The target was a DUF1330 domain-containing protein from Burkholderiales, or possibly one domain of it. The binding site lay on two helical stretches and a neighbouring loop, and the binder was an 81-residue minibinder. All structures and outcomes below were predicted by a structural model and, though plausible, have not been verified by experiment.

Target sequence: MSAYLIARVKIDYPDIYAKYTALTPAIVEAHGGKFLSRGRPPLTLEGPREDRRVVVVEFPDMECAKAFYESAEYQSAKAIRETASEAEFVIVPGTPS

Starting binder: DEEEIEELERFIKIAKKIDKPLLDIAIALIKILPALGGKNGSGAARIIKRIIQMLFKIMDTIDKEIIKAMKKLEEAKKKQQ

Predicted structure:
């Protein structure tokens, strides 16, 4: 049963943030993840306009998604992200098929 | 002051030039880790992980200094208006 990591990111320093985005594909792949949406502008249908970058990553299960987030490599990349941005991250389980 | 602006701009440019090869090395090392871990949980994998962490620490320091310089540059440009 897949799991989905959803990130909403307000980018303060784009050049520094770009280092984070260069690092994350290798780390995501190492944990079996796949980018489903990677920051193309969202369309807001209801509520406050979403101006932040929105990313969706699919993982094989909740344990893989959690291992990715807790990995030493991701936590180091996260430090760069936090220097350059403000973010909200959540992992949600997929529906059983 | 113009001298401060020029100094800050030079620092930011140099810091970004130093930062780029560190990033490239970190990415390359991260990409080879899965192959090393599969074989023996090895001394080589541990050393590579330590090198990656050192690169991240250096890059974090550089990025924080870039941000400090960018804020000072913004302030200096406001005074020049």
């Amino acid at each position: 049963m897949s799991a989905y990591l959803i990130a909403r990111v307000k980018i303060d320093y784009p050049d520094i943030y770009a280092k984070y985005t260069a690092l994350t594909p290798a780390i995501v792949e190492a944990h079996g993840g796949k980018f489903l949406s990677r920051g193309r502008p969202p369309l807001t249908l209801e509520g406050p306009r979403e101006d932040r970058r929105v990313v969706v990553v699919e993982f094989p299960d909740m344990e893989c998604a959690k291992a990715f987030y807790e990995s030493a490599e991701y936590q180091s990349a996260k430090a760069i992200r936090e220097t350059a941005s403000e973010a909200e991250f959540v992992i949600v389980p997929g529906t059983p098929s | 002051d113009e001298e401060e602006i020029e100094e800050l701009e030079r620092f930011i440019k140099i810091a970004k030039k130093i930062d780029k090869p560190l990033l490239d090395i970190a990415i390359a090392l991260i990409k080879i880790l899965p192959a090393l871990g599969g074989k023996n949980g090895s001394g080589a994998a541990r050393i590579i992980k330590r090198i990656i962490q050192m690169l991240f620490k250096i890059m974090d320091t550089i990025d924080k200094e870039i941000i400090k310089a960018m804020k000072k540059l913004e302030e200096a440009k406001k005074k020049q208006q």

The site ran from target Tyr13 to Ile27 and from Ala72 to Thr83, and the binder met it with its first and second helices. Each design was made from, and compared with, the best one so far, called the reference. Changes always refer to the binder.

## Design 1

D19N+L23V+F56M+D63A was far inferior to the starting design by the score, and the model could not place it confidently. Binder Asp19 and Asp63 had both formed salt bridges with target Lys19, while binder Leu23 and Phe56 had packed against target Leu23. Removing both charges while shrinking two hydrophobic side chains may have cost too much at once.

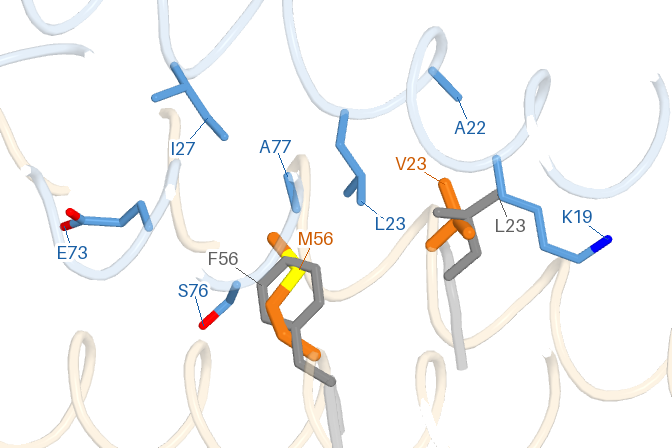
F56M and L23V near target Lys19, Leu23 and Ser76, with old side chains in gray, new ones in orange and target residues in blue. Throughout, dashed lines are the polar contacts of just the one model drawn; the discussion ignores those that don't recur across predictions.

## Design 2

By the model, K16M+I27A+L33P+I66P was much less likely to bind. No reliable pose emerged. The changes removed the lysine paired with target Asp15 and shortened the isoleucine lying against target Ala22 and Leu23. They also put a proline into each helix, which probably disturbed backbone hydrogen bonding.

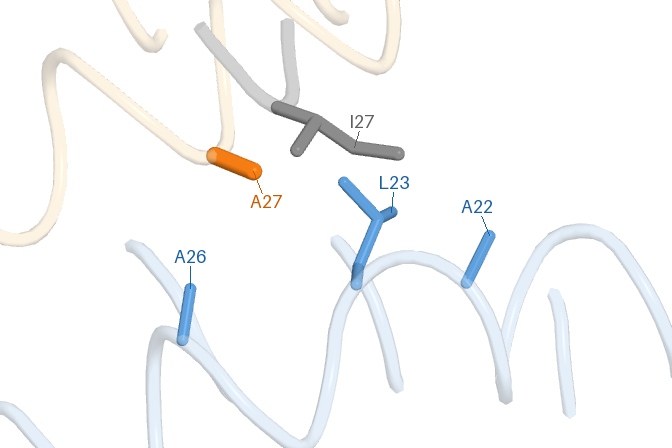
I27A beside target Ala22, Leu23 and Ala26.

## Design 3

K16S+L33F scored as far inferior. Binder Phe33 packed against target Glu73 as the leucine had, but the short, neutral Ser16 lost the salt bridge to target Asp15. Binder Met59 and Asp63 also stopped packing against target Lys19. Lys16 may therefore have secured this end of the interface, although the phenylalanine could have contributed to the decline.

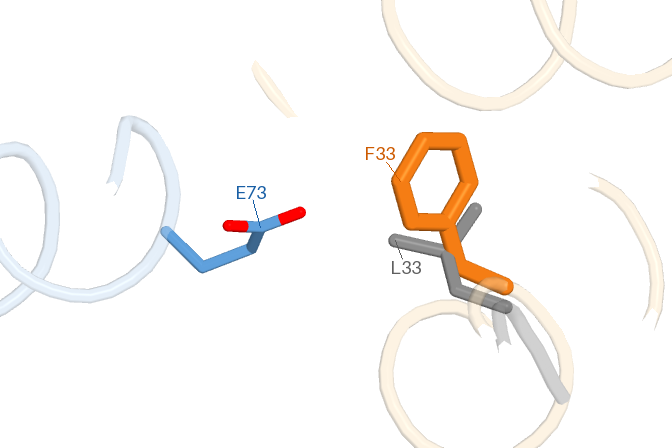
L33F next to target Glu73.

## Design 4

The model rated K16E+I30S+F56S+D63E much less likely to bind, and left its position uncertain. Binder Glu16 would have brought a like charge toward target Asp15. The small, polar serines probably could not replace binder Ile30 on target Ala26 and Ile27, or binder Phe56 on target Leu23, Ser76, Ala77 and Ile80.

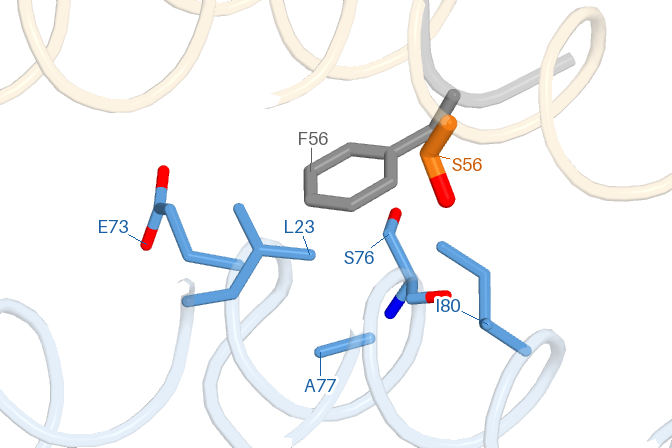
F56S, overlaid on the reference pose, with target Leu23, Ser76, Ala77 and Ile80.

## Design 5

L23Q+P34E was also far inferior by the score and gave no dependable pose. Binder Pro34 had only grazed target Ala30, whereas binder Leu23 had rested on target Lys19 and Leu23. A polar amide in that hydrophobic contact was the likelier cause, though the two changes were not separated.

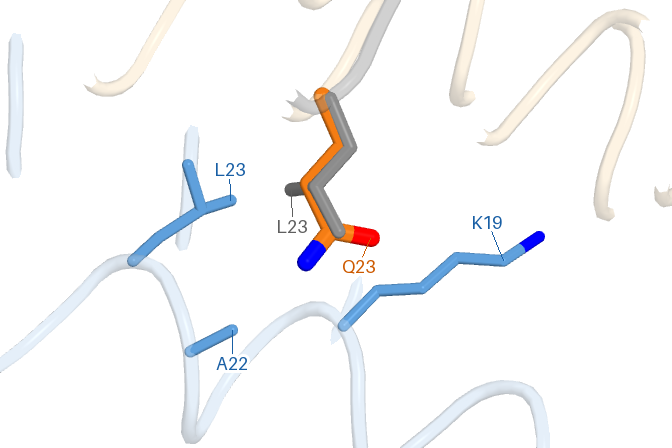
L23Q facing target Lys19, Ala22 and Leu23.

## Design 6

I30L+I67V was superior by the score and became the reference. In the first helix, binder Leu30 kept the contact with target Ile27 and exchanged Ala26 for Glu73. In the second, the smaller Val67 kept target Tyr13 but gave up Ile16 and Thr83.

Elsewhere, binder Met59 gained target Ile80, while binder Leu33 and Asp63 lost their packing on target Glu73 and Lys19, respectively. Leucine's different branching may have helped it span both helical stretches, but the mixed gains and losses did not clearly explain the result.

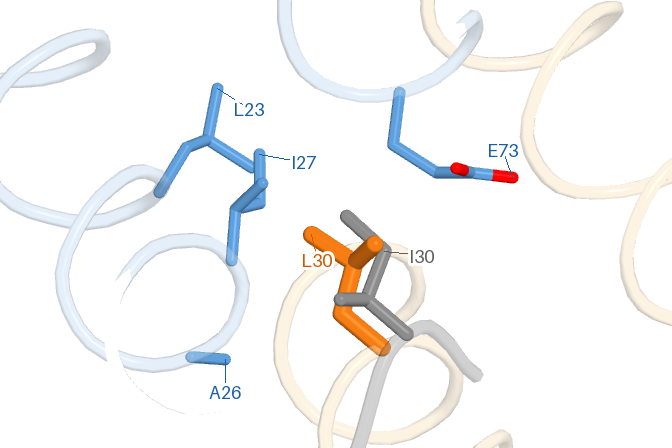
I30L among target Leu23, Ala26, Ile27 and Glu73.

## Design 7

K20D+L30F+F56M+D63A was about level with the reference by the score and was not kept. Binder Asp20, at a position previously without a lasting contact, formed a salt bridge with target Lys19, perhaps replacing the one lost with Asp63. Binder Phe30 added target Ala26, while Met56 retained Ser76 and Ala77 but lost Leu23 and Ile80. Binder Val67 gained target Thr83, and binder Ile27 left target Leu23. These shifts appeared to cancel out.

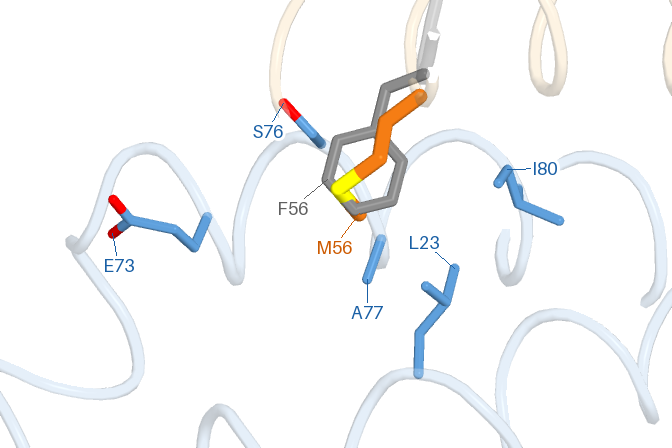
F56M with target Leu23, Ser76, Ala77 and Ile80.

## Design 8

With L23E+P34I+D63L+K71F, the model found binding much less likely and settled on no clear pose. Binder Glu23 put a charge where leucine had covered target Ala22 and Leu23, and binder Leu63 could not form a salt bridge with target Lys19. The other two positions had made only marginal contact, so they seemed less likely causes.

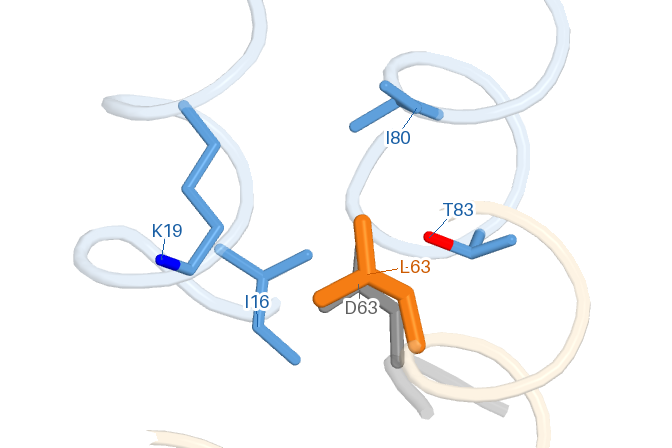
D63L near target Ile16, Lys19, Ile80 and Thr83.

## Design 9

K16M+D19L+Q53V+M59Y proved far inferior by the score, with no trustworthy placement. The new side chains could not keep the reference's salt bridges to target Asp15 and Lys19 at the first two positions, or binder Gln53's hydrogen bond to target Ser76. Tyrosine may also have been too bulky where binder Met59 had lain against target Lys19 and Ile80.

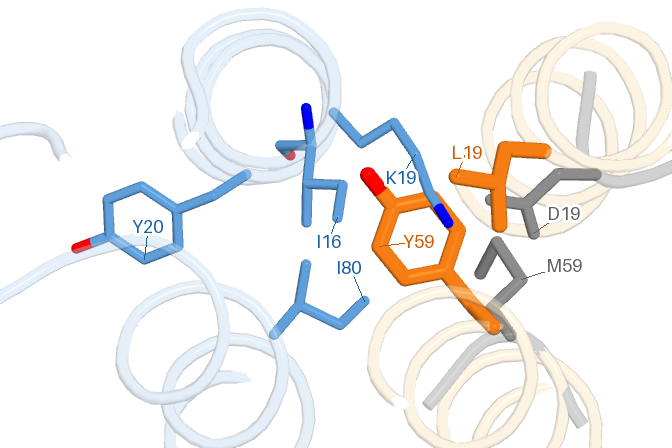
M59Y and D19L, overlaid on the reference pose, with target Ile16, Lys19, Tyr20 and Ile80.

## Design 10

D19Y+Q53K was much less likely to bind, according to the model, and its pose was unresolved. A large ring replaced the aspartate paired with target Lys19, and a charged chain replaced the glutamine bonded to target Ser76. Crowding at the first site or a poorly accommodated charge at the second could have been responsible.

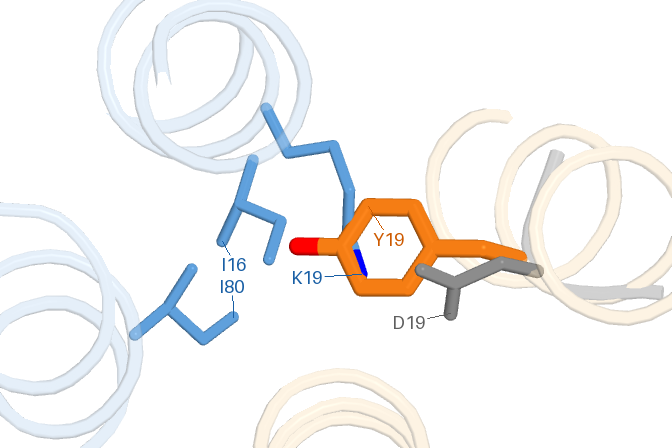
D19Y, overlaid on the reference pose, with target Ile16, Lys19 and Ile80.

## Design 11

D19A+I27Q+Q53L+F56M was more likely to bind, by the model, and became the new reference. Binder Ala19 gave up the salt bridge but still packed against target Lys19. Binder Gln27 no longer packed on target Leu23, but stayed against Ala22 and hydrogen-bonded to its backbone.

In the second helix, binder Leu53 traded the hydrogen bond to target Ser76 for packing on Ala72 and Glu73. Binder Met56 kept target Leu23 and Ser76 while losing Ala77 and Ile80. In addition, binder Leu30 reached target Leu23, and binder Lys49 gained packing and a salt bridge with target Glu73. The new contacts plausibly outweighed those lost, but no single change could be credited.

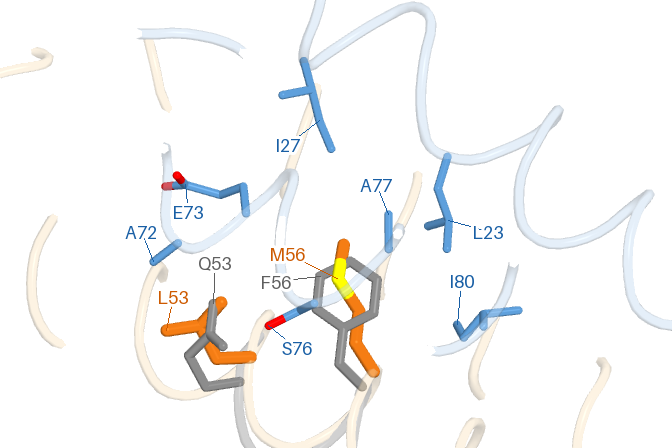
F56M and Q53L with target Leu23, Ala72, Glu73 and Ser76.

## Design 12

The score placed K16Y+Q27L+K31L+D63W as far inferior. The model could not position it with confidence. Aromatic rings replaced the charged partners of target Asp15 and Lys19, and leucine could not reproduce binder Gln27's hydrogen bond to target Ala22. These losses probably mattered more than that of binder Lys31, which had only brushed target Ala26.

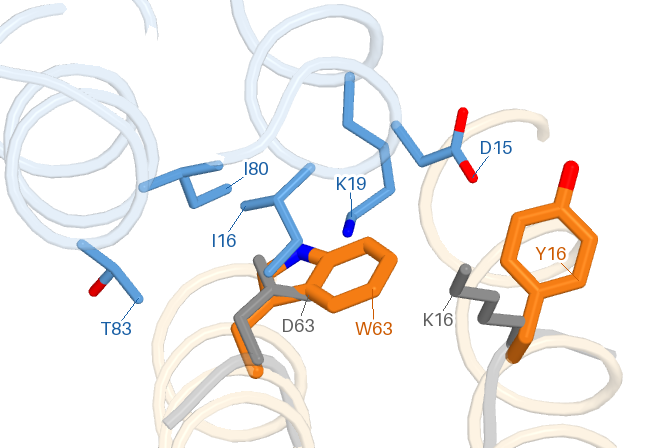
D63W and K16Y, overlaid on the reference pose, with target Asp15, Ile16 and Lys19.

## Design 13

G38F+M70H was inferior by the score. Binder Phe38, in a loop, made a new contact with target Ala30, and binder His70 packed on target Tyr13 as methionine had. However, binder Lys49 lost both its packing and its salt bridge with target Glu73. That loss, or the more polar histidine against the tyrosine ring, may have explained the decline.

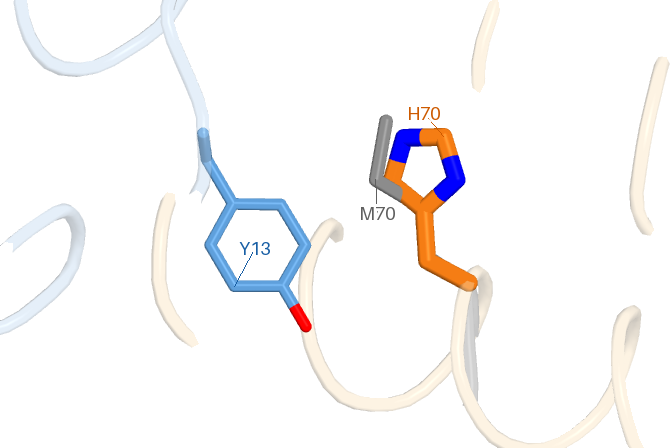
M70H beside target Tyr13.

## Design 14

Binding was much less likely for A26K+L33K+L53V+K71H, by the model, which gave no convincing pose. Valine was shorter than the leucine that had covered target Ala72 and Glu73, and is less suited to helices. The other positions had made only slight contacts, though binder Lys26 would have brought a long, charged chain close to target Leu23.

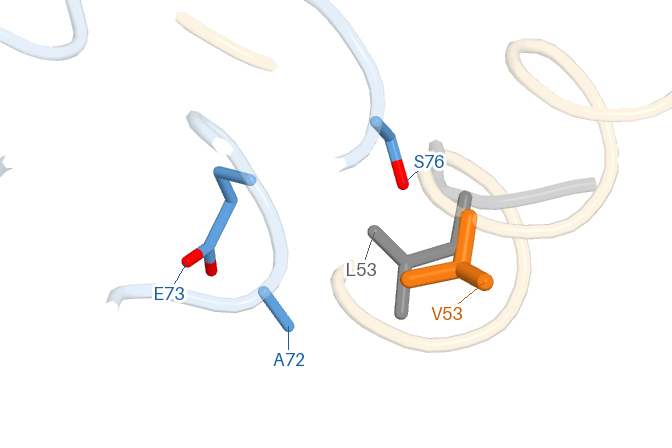
L53V, overlaid on the reference pose, with target Ala72, Glu73 and Ser76.

## Design 15

K16N+A19R+L23Y+L53A came out far inferior by the score, without a well-defined pose. Binder Asn16 lacked the charge to pair with target Asp15, and binder Arg19 would have faced the like-charged target Lys19. Tyrosine may have crowded target Ala22 and Leu23, while alanine offered little to target Ala72 and Glu73.

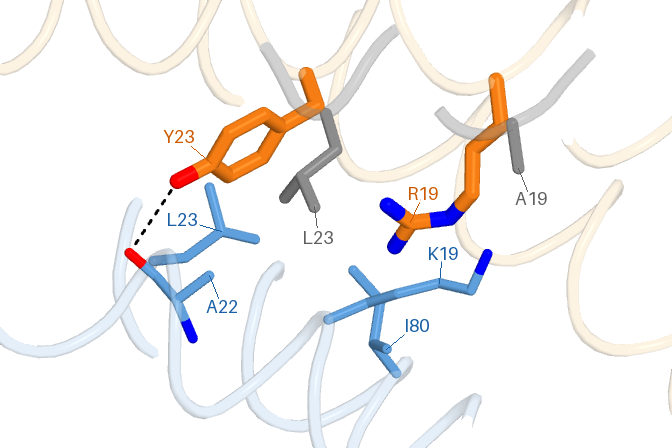
L23Y and A19R near target Lys19, Ala22 and Leu23.

## Design 16

By the model, P34M+G38F was about as likely to bind as the reference, which was retained. Neither position had previously held a stable contact. Binder Met34 now packed on target Ala26 and Glu29, and binder Phe38 on target Ala30 and Glu73, but binder Leu30 lost target Ile27 and Glu73. Peripheral packing seemed to have replaced central packing. This result also made G38F a less obvious sole cause of the decline in design 13.

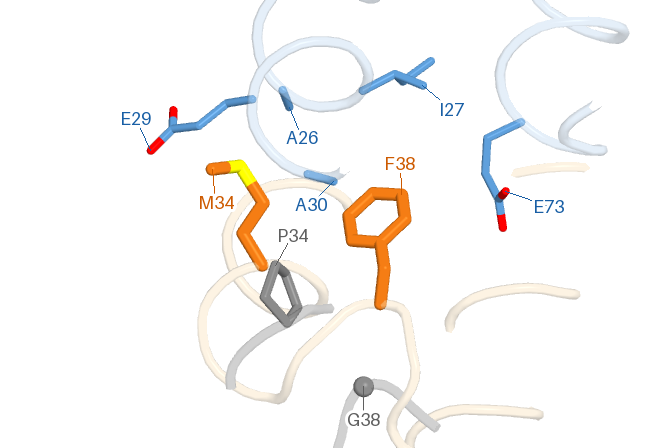
G38F and P34M with target Ala26, Glu29, Ala30 and Glu73.

## Design 17

L30K+K49R+D60E+K71E was far inferior by the score, and its placement was unreliable. Binder Lys30 introduced a charge where leucine had packed on target Leu23, Ile27 and Glu73, probably the most disruptive change. Arg49 and Glu60 preserved charge but were larger, which may have upset binder Lys49's pairing with target Glu73 and binder Asp60's hydrogen bond to target Thr83.

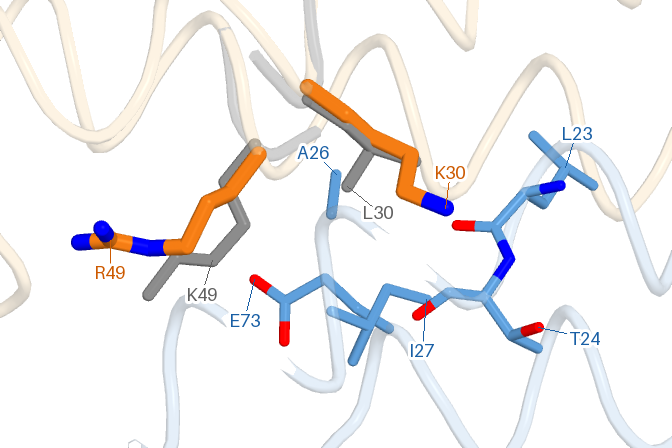
L30K and K49R, overlaid on the reference pose, with target Leu23, Ile27 and Glu73.

## Design 18

The model judged L23V+L30F+K49P+M56L much less likely to bind. Binder Pro49 lost the packing and salt bridge with target Glu73 and may have distorted the second helix. Binder Val23 lost target Ala22, Phe30 exchanged target Leu23 for Ala26, and Leu56 kept methionine's contacts. Binder Ala19 also came away from target Lys19. Since Phe30 had been tolerated in design 7, the proline and valine were the stronger suspects.

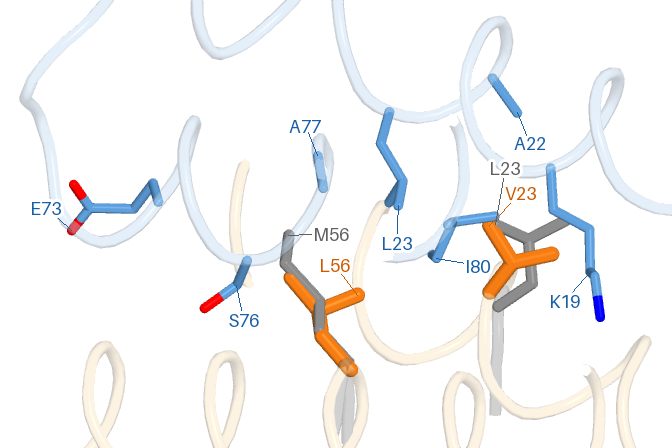
M56L and L23V with target Lys19, Ala22, Leu23 and Ser76.

## Final design and target preferences

Design 11 was the best overall, carrying D19A+I27Q+I30L+Q53L+F56M+I67V relative to the start. It was far superior to the starting design by the score, and its predicted interface was confident.

Final binder: DEEEIEELERFIKIAKKIAKPLLDIAQALLKILPALGGKNGSGAARIIKRIILMLMKIMDTIDKEIVKAMKKLEEAKKKQQ

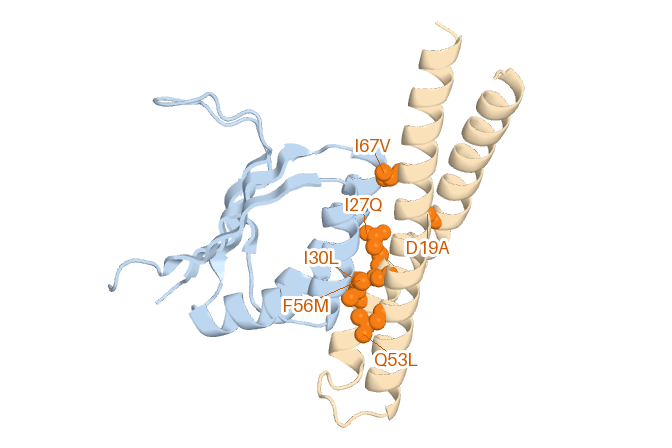
The final complex, with the target in pale blue, the binder in pale orange and side chains that differ from the start as orange spheres.

The predictions favored a hydrophobic core around target Leu23, Ile27 and Ile80, supplied by binder Leu23, Leu30, Met56 and Met59. Binder Leu53 extended this packing to target Ala72 and Glu73, and binder Val67 and Met70 covered target Tyr13.

Around that core, they favored complementary charges: binder Lys16 for target Asp15, binder Lys49 for target Glu73, and an aspartate for target Lys19, at binder position 63 or possibly 20. A small alanine sufficed at binder position 19. Binder Gln27 hydrogen-bonded to the backbone of target Ala22, and binder Asp60 and Lys64 to target Thr83.

The predictions disfavored replacing binder Lys16 or Leu23, placing polar or charged side chains at binder position 30, adding bulk at binder positions 19 and 63, and introducing prolines into the helices. Extra packing from binder positions 34 and 38 brought no net gain. Because every design combined several changes, these preferences remained inferences rather than isolated effects.